# Substitutions in a minibinder against a D-alanyl-D-alanine carboxypeptidase family protein

The target is a D-alanyl-D-alanine carboxypeptidase family protein from Oxalobacteraceae.

Target sequence: MLCRLPLLALPLLMGLVPPAHAQLAGTGLDSRQCELVKQRVLQPGAPVDCAQLQVVRFAYVDFDKVRHDDGEIMVMAAVVPQVKALFDELLKRGFPLAQARLMEHYQGNDDASMADNNTSAFNDRPITGGKAISLHAYGLAIDINPLQNPYVRRDAQGRPIYSPPDGQVYGQRMASRAGSSEQVVELFAQHGFLIWGGDWKKPIDYQHFQVSRSMAERLAKLPLPQARQLFGHSVVAYRACRSGHGGKPNDRKTCAAAAG

Starting binder sequence: MKTAHDEYTQEEIEALIDDIDNQGDVDPDSPEAREKQRILEAAAARKSIRDLRASTVGDPGERAEAIAYFEAKLRELLR

In silico complex, binder last:
């Protein structure tokens, strides 16, 4: 007996499904996550609140070339589309990350996060000895692979001190080494993170990418649609500068200063 | 001494970037640090407008919006 039934159960109404990446670029904090952030990370006088933060979720490969689908980074909502595109490109290039876990997992403890070789962004911490607020406290700084890309300062005798301490083995920089931030400085700049801590002198912070302080202050004061437009103007200006005019491209630092 | 109202050569912009990057423990909110930053931002805005006007890369509508943004930023910095 033929059991052939025509499958007319569902007409196909295709054509208005947006790209999945655009719809899933980031998610706002629910009340439970916001309470954890307040308890573990936020401090009085923070420049942003929970409503201005989102979590970007992404896949990455580790240093053993194993894929993980559980990467998470918390950033200012205004930069979420660029940060999502940035981390998707890291995966596409096979750029390894050891892991990416939110700072509430570490109770906001930066040393614990670095010791775990954790890629991270939002963390509400003061700059040591200063009145300035860290760009991490805006959700506008990203640290990648702290072990491969250590923070470097000098002691009273001029000897280098590394954070994390095991990052000492990566103090001699080799741009071709797996997970070295030098490989992705242009990528970060193309996505609006125009300042790389590896260009600094005292201290040097190879893991660290950020926006300008002026950009951070302006973004924090704007509603999300306007903040995204503002950040977008910086991205467009950087890309225009780098394309060159008459065959000589402007260098990265010049264009980063211009677009910032 | 030059101000935010002056034109800056590419070499002068690079020198200002280096000066800001090498300030060490300077309070970025001090009046002197804020004025240096304002001077850099004005020079940078002029360069961005020039580069955006000359560029053919990307969407022309997005370039036009970015030009309008940097023109407004420059006017504010020059008040």

Every structure and binding outcome described here is computed, and none is measured.

## Trial 1: E41Q+Y69N+F70M

In the binder's third helix, Tyr69 hydrogen-bonds to target Arg218 and rests against Leu230 and His233, while Phe70 contacts target Ala237. Binder Glu41, in helix 2, has no consistent partner.

The variant is a far better predicted binder and becomes the working design. The binder shifts position, with Asn69 against target His233, Met70 against target Ala237, and Gln41 grazing target Ser212, Ser214, Ala257 and Gly260. Helix 1 gains contacts with target Asp199, Asp251 and Lys253, while binder Ile17 and Lys47 lose their earlier packing. The new placement may explain the gain, but this trial cannot credit any single substitution.

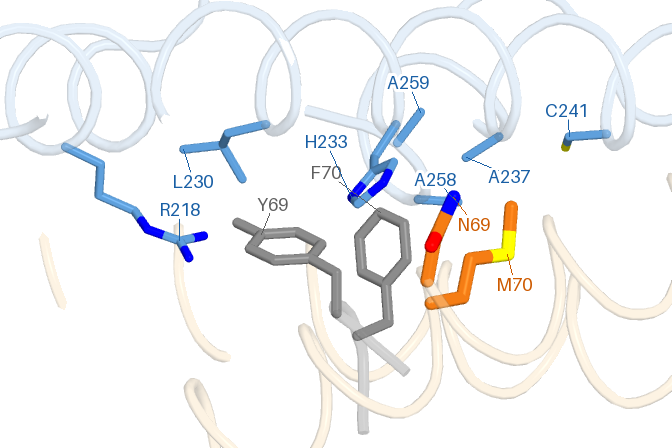
F70M and Y69N near target Arg218, His233 and Ala237, with old side chains gray, new ones orange and target residues blue. In every panel, a dashed line is a polar contact in that particular model; the text goes by what most predictions agree on, which may be fewer bonds.

## Trial 2: R34V

Binder Arg34, in helix 2, forms a salt bridge with target Glu217. Valine here gives a poorer predicted binder, so arginine stays. Val34 finds no lasting contact, probably because a short, neutral side chain can neither reach the carboxylate nor pair with its charge.

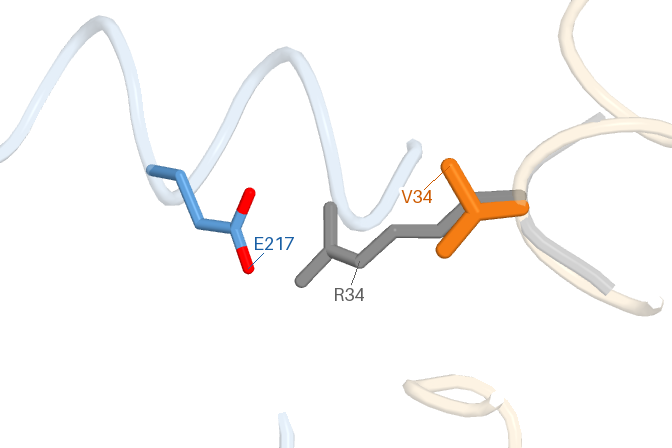
R34V beside target Glu217.

## Trial 3: A44G+K47G+D51L

Along binder helix 2, Ala44 sits against target Ala257 and Ala258, while Lys47 and Asp51 only brush target Asn250. The result is a far poorer predicted binder and is dropped. It cannot be placed reliably on the target, so its contacts are unknown. Two glycines may loosen the helix, and leucine may suit the polar surroundings badly, but these effects cannot be separated.

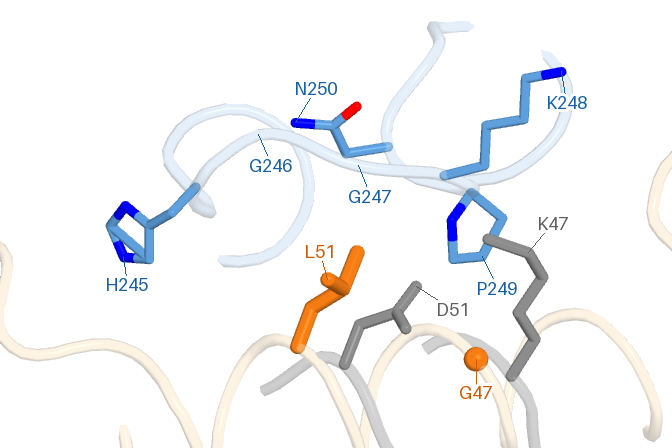
D51L and K47G beside the target loop from His245 to Asn250.

## Trial 4: D25Y+R34H+A44V

Asp25, in a binder loop, lightly touches target Lys202. Binder Arg34 pairs with target Glu217, and binder Ala44 meets target Ala257 and Ala258. Together the substitutions make a much poorer predicted binder, and none is kept. No dependable binding geometry emerges. Histidine probably forfeits the salt bridge, as valine does in trial 2, and the branched Val44 may crowd a close helix contact.

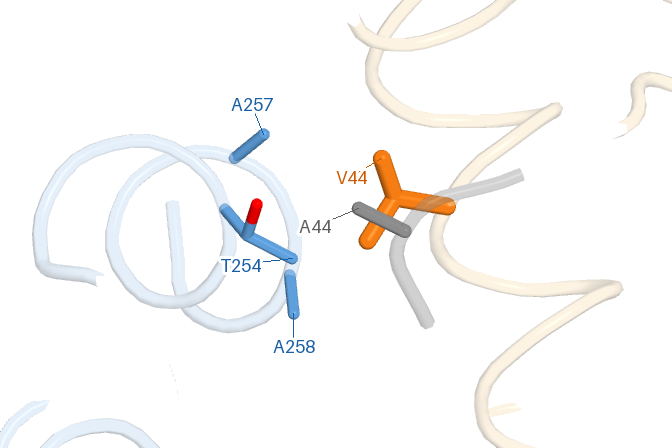
A44V with target Thr254, Ala257 and Ala258.

## Trial 5: R63Q

Arg63, in binder helix 3, makes no persistent contact with the target. The glutamine variant is a poorer predicted binder, leaving the working design unchanged. Gln63 also lacks a partner, and the distant binder Asp21 loses its packing against target Trp200. Contacts at position 63 do not explain the result.

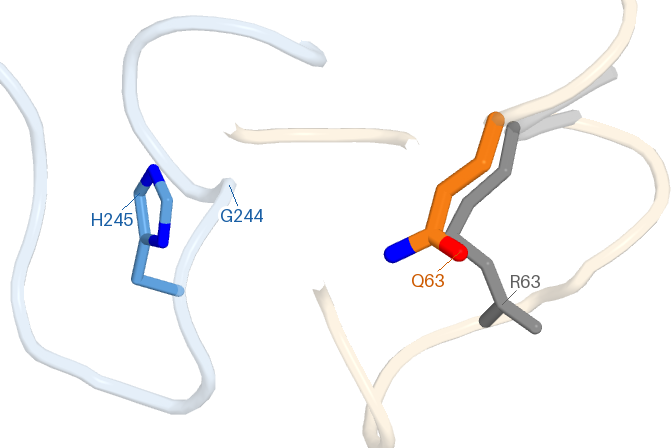
R63Q with target Gly244 and His245.

## Trial 6: L40F+T56W+M70E

Binder Leu40 in helix 2 touches target Ala257, and binder Met70 in helix 3 touches target Ala237. The binder's loop residue Thr56 has no regular partner. This combination is a far poorer predicted binder and is discarded. Its placement is too uncertain to assign contacts. A charge against target Ala237 could be costly, as could the added aromatic bulk, but neither is tested alone.

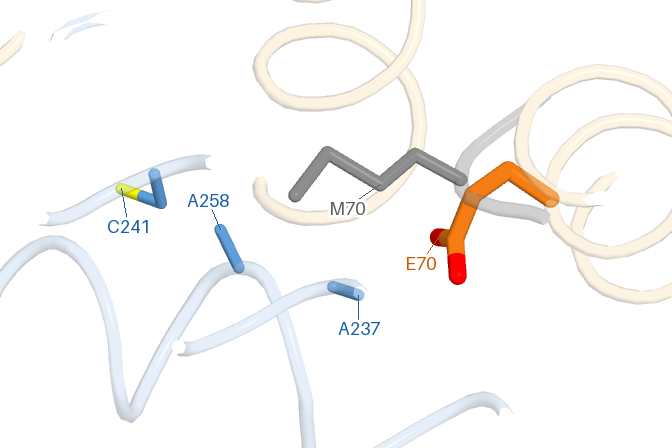
M70E with target Ala237, Cys241 and Ala258.

## Trial 7: K47Y

Lys47, in binder helix 2, makes only glancing contact with target Asn250. Tyrosine yields a better predicted binder and enters the working design.

Tyr47 itself just grazes target Asn250 and Thr254. Nearby, binder Asp51 gains a hydrogen bond to target His245, and binder Ser55 gains one to the backbone of target Gly244. Binder Gln10 loses its hydrogen bonds to target Asp251 and Thr254, while binder Glu14 moves away from the like charge of Asp251. The benefit may therefore be indirect, through better seating against the target loop.

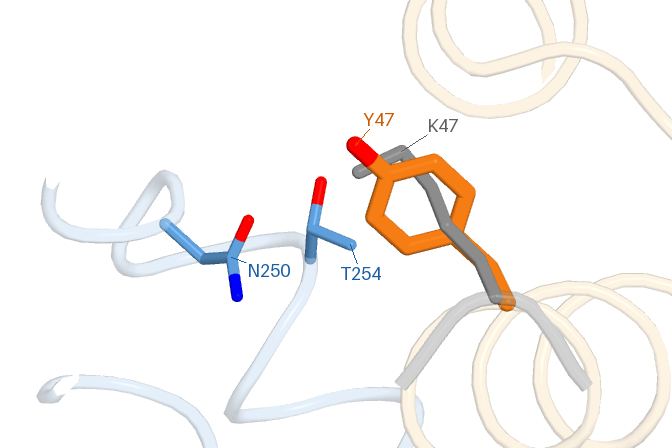
K47Y near target Asn250 and Thr254.

## Trial 8: E65F

Glu65, in binder helix 3, lies against target Val236. With phenylalanine, predicted binding is about the same, and Glu65 is retained. Phe65 contacts target His233 as well as Val236, and binder Ala66 reaches target Ala237, but binder Asn69 loses a hydrogen bond to the target His233 backbone. The gains and the loss may cancel.

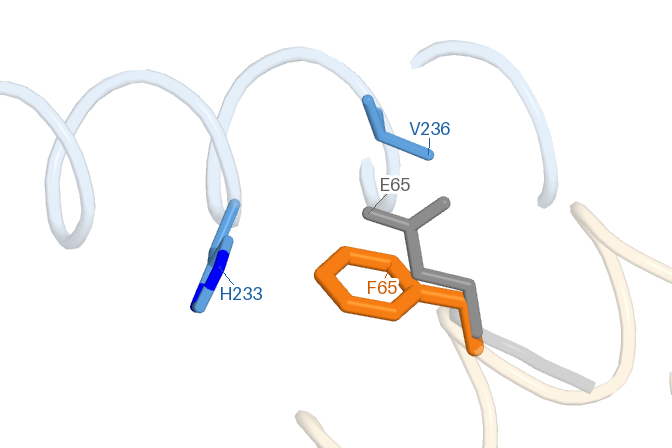
E65F beside target His233 and Val236.

## Trial 9: Q41E

In the working design, Gln41 now hydrogen-bonds to target Ser214. Restoring the starting glutamate produces a poorer predicted binder, so glutamine remains. Glu41 only skims target Ser212, Ser214 and Ala257, although binder Lys73 gains packing against target Ala258. A neutral amide, able to donate as well as accept hydrogen bonds, seems to suit this site better than a carboxylate. This suggests that E41Q contributes to the gain in trial 1.

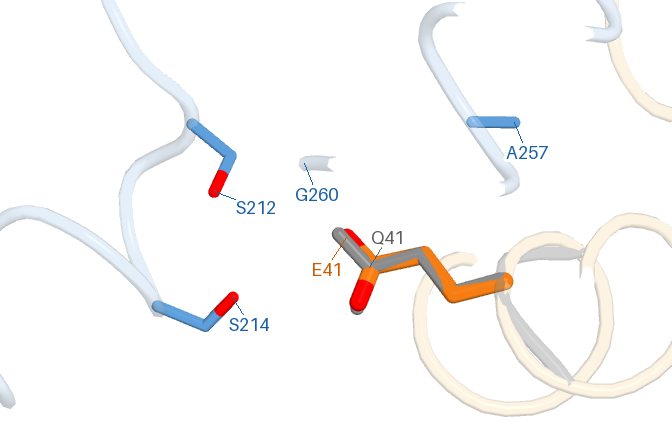
Q41E among target Ser212, Ser214, Ala257 and Gly260.

## Trial 10: D21S

Asp21, in binder helix 1, forms a salt bridge with target Lys253, contacts target Asp199 and shares a backbone hydrogen bond with target Lys201. The serine variant is a poorer predicted binder and is set aside. Ser21 keeps only the backbone bond, which suggests that the aspartate's charge and packing add something the main chain cannot supply.

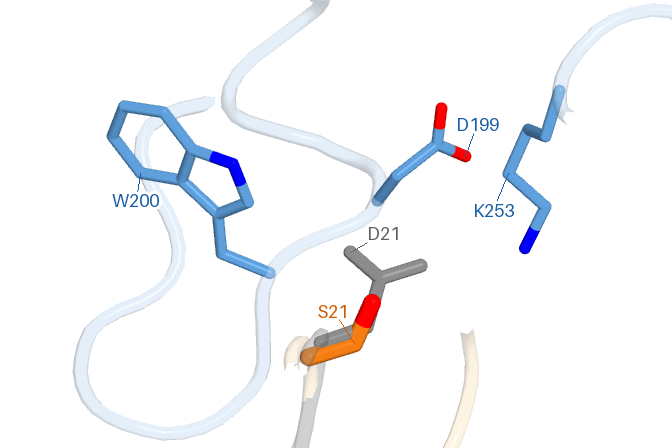
D21S with target Asp199, Trp200 and Lys253.

## Trial 11: D25N+Q41E+K73R

Binder Asp25 brushes target Lys202 and Pro203, and binder Gln41 bonds to target Ser214. Lys73, in binder helix 3, hydrogen-bonds to the backbone of target Ala257, Ala258 and Gly260.

A far poorer predicted binder results, and the working design stands. Asn25 gains a backbone hydrogen bond with target Lys202, but Glu41 loses the bond to Ser214. Arg73 leaves the target backbone and lies against the like-charged target Arg218. Binder Ser55 and Asn69 also lose interactions. Q41E is already unfavorable alone, and losing the lysine's bonds plausibly deepens the drop, though K73R is not isolated.

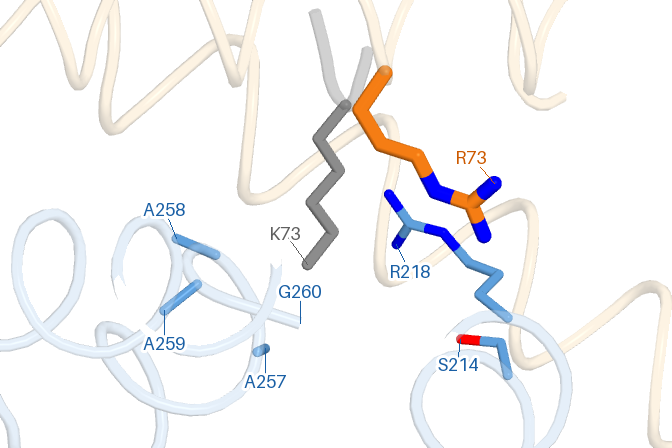
K73R with target Arg218 and Ala257 through Gly260.

## Trial 12: L52F

Leu52, late in binder helix 2, rests on target Ala240. Phenylalanine makes the design a much poorer predicted binder and is not adopted. The ring touches target Ala240, Cys241 and His245, yet binder Ser55, Asn69 and Lys73 lose hydrogen bonds to the target backbone at Gly244, His233 and Gly260, respectively. The larger side chain probably wedges the surfaces apart, adding local contact at the expense of the wider fit.

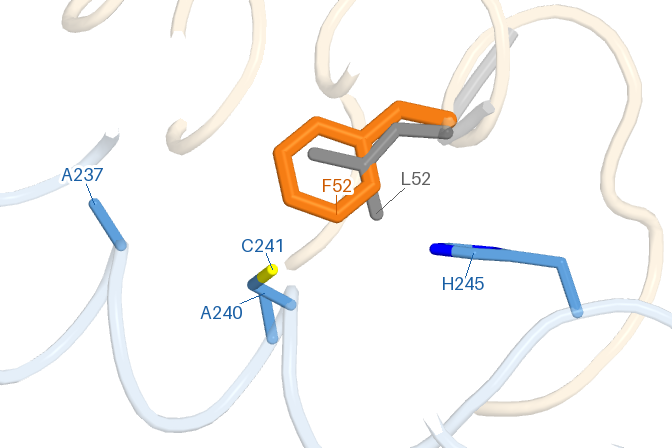
L52F near target Ala240, Cys241 and His245.

## Trial 13: D21R

This substitution reverses the charge of binder Asp21, the salt-bridge partner of target Lys253. The variant is a far poorer predicted binder, and aspartate stays. Arg21 still touches target Asp199, but it lacks the backbone bond to target Lys201 and puts a positive charge beside Lys253. The order of aspartate, then serine, then arginine is consistent with attraction giving way to repulsion.

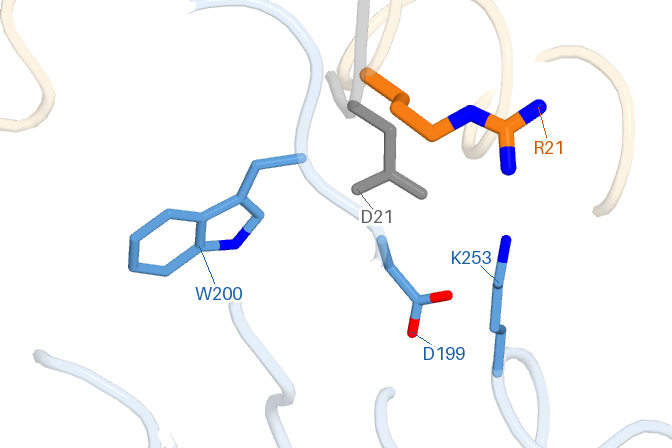
D21R with target Asp199, Trp200 and Lys253.

## Trial 14: I17L+P28A+Y47W

Ile17, in binder helix 1, leans on target Lys253, and the binder's loop residue Pro28 contacts target Ile127, Ala132 and Arg213. Binder Tyr47 grazes target Asn250 and Thr254.

The variant is a comparable predicted binder and is not carried forward. Leu17 preserves the Lys253 contact, and Trp47 settles more fully against Asn250 and Thr254. Ala28 loses the proline's contacts, however, and binder Asp51 no longer packs against target His245. The effects may offset one another, or each may be small.

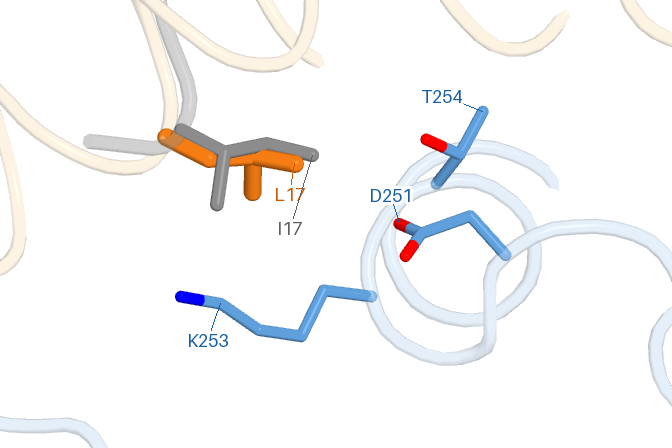
I17L near target Asp251, Lys253 and Thr254.

## Trial 15: N69F

Asn69, in binder helix 3, touches target His233 and hydrogen-bonds to its backbone. Phenylalanine gives a better predicted binder, which becomes the working design.

The ring spreads across target His233, Ser234, Ala237 and Ala259. Binder Asp21 and Glu62 gain packing against target Trp200 and Val236, respectively, although binder Glu14 again approaches the like-charged target Asp251. Broader packing probably outweighs the lost hydrogen bond. The starting Tyr69 is also aromatic but faces target Arg218 and Leu230, so a ring's value here may depend on how it is seated.

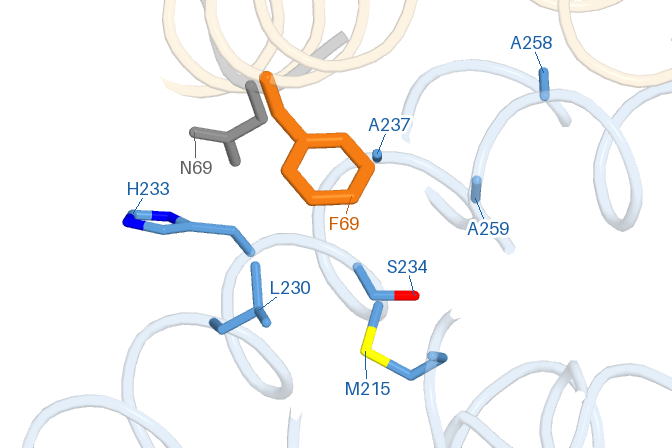
N69F among target His233, Ser234, Ala237 and Ala259.

## Trial 16: S48A

Ser48, in binder helix 2, has only faint contact with target Cys241 and Ala258. Alanine leaves predicted binding essentially unchanged, and serine is kept. Ala48 makes the same light contacts, while binder Met70 loses its packing against target Ala237. The hydroxyl appears dispensable.

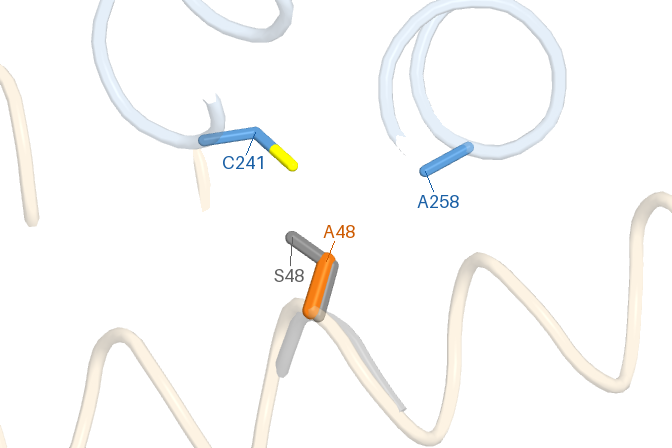
S48A beside target Cys241 and Ala258.

## What the predictions favor

The best design overall is that of trial 15, carrying E41Q+K47Y+Y69F+F70M relative to the start. It is a far better predicted binder than the starting design, and its interface is modelled with confidence.

Final binder sequence: MKTAHDEYTQEEIEALIDDIDNQGDVDPDSPEAREKQRILQAAAARYSIRDLRASTVGDPGERAEAIAFMEAKLRELLR

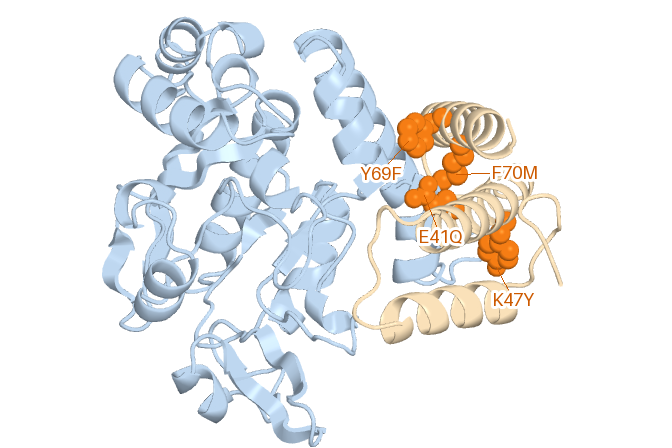
The final complex, with the target pale blue, the binder pale orange and side chains that differ from the start as orange spheres.

The predictions favor a binder with complementary charges at two sites: an acid at position 21 for target Lys253, and arginine at 34 for target Glu217. They prefer a neutral amide at 41 near target Ser214, tyrosine over lysine at 47, and phenylalanine over asparagine at 69, against target His233 and Ala237. Evidence from combined substitutions, which is less direct, supports lysine at 73 for the backbone at the target's C-terminal end, along with binder Leu40, Ala44 and Met70 against the target's alanine-rich helical surfaces.

The clearest features to avoid are a positive charge at binder position 21, an acid at 41 and aromatic bulk at 52. Glycines in helix 2 and a charge at 70 are also suspect. Added packing tends to help predicted binding only when the hydrogen bonds elsewhere along helices 2 and 3 survive.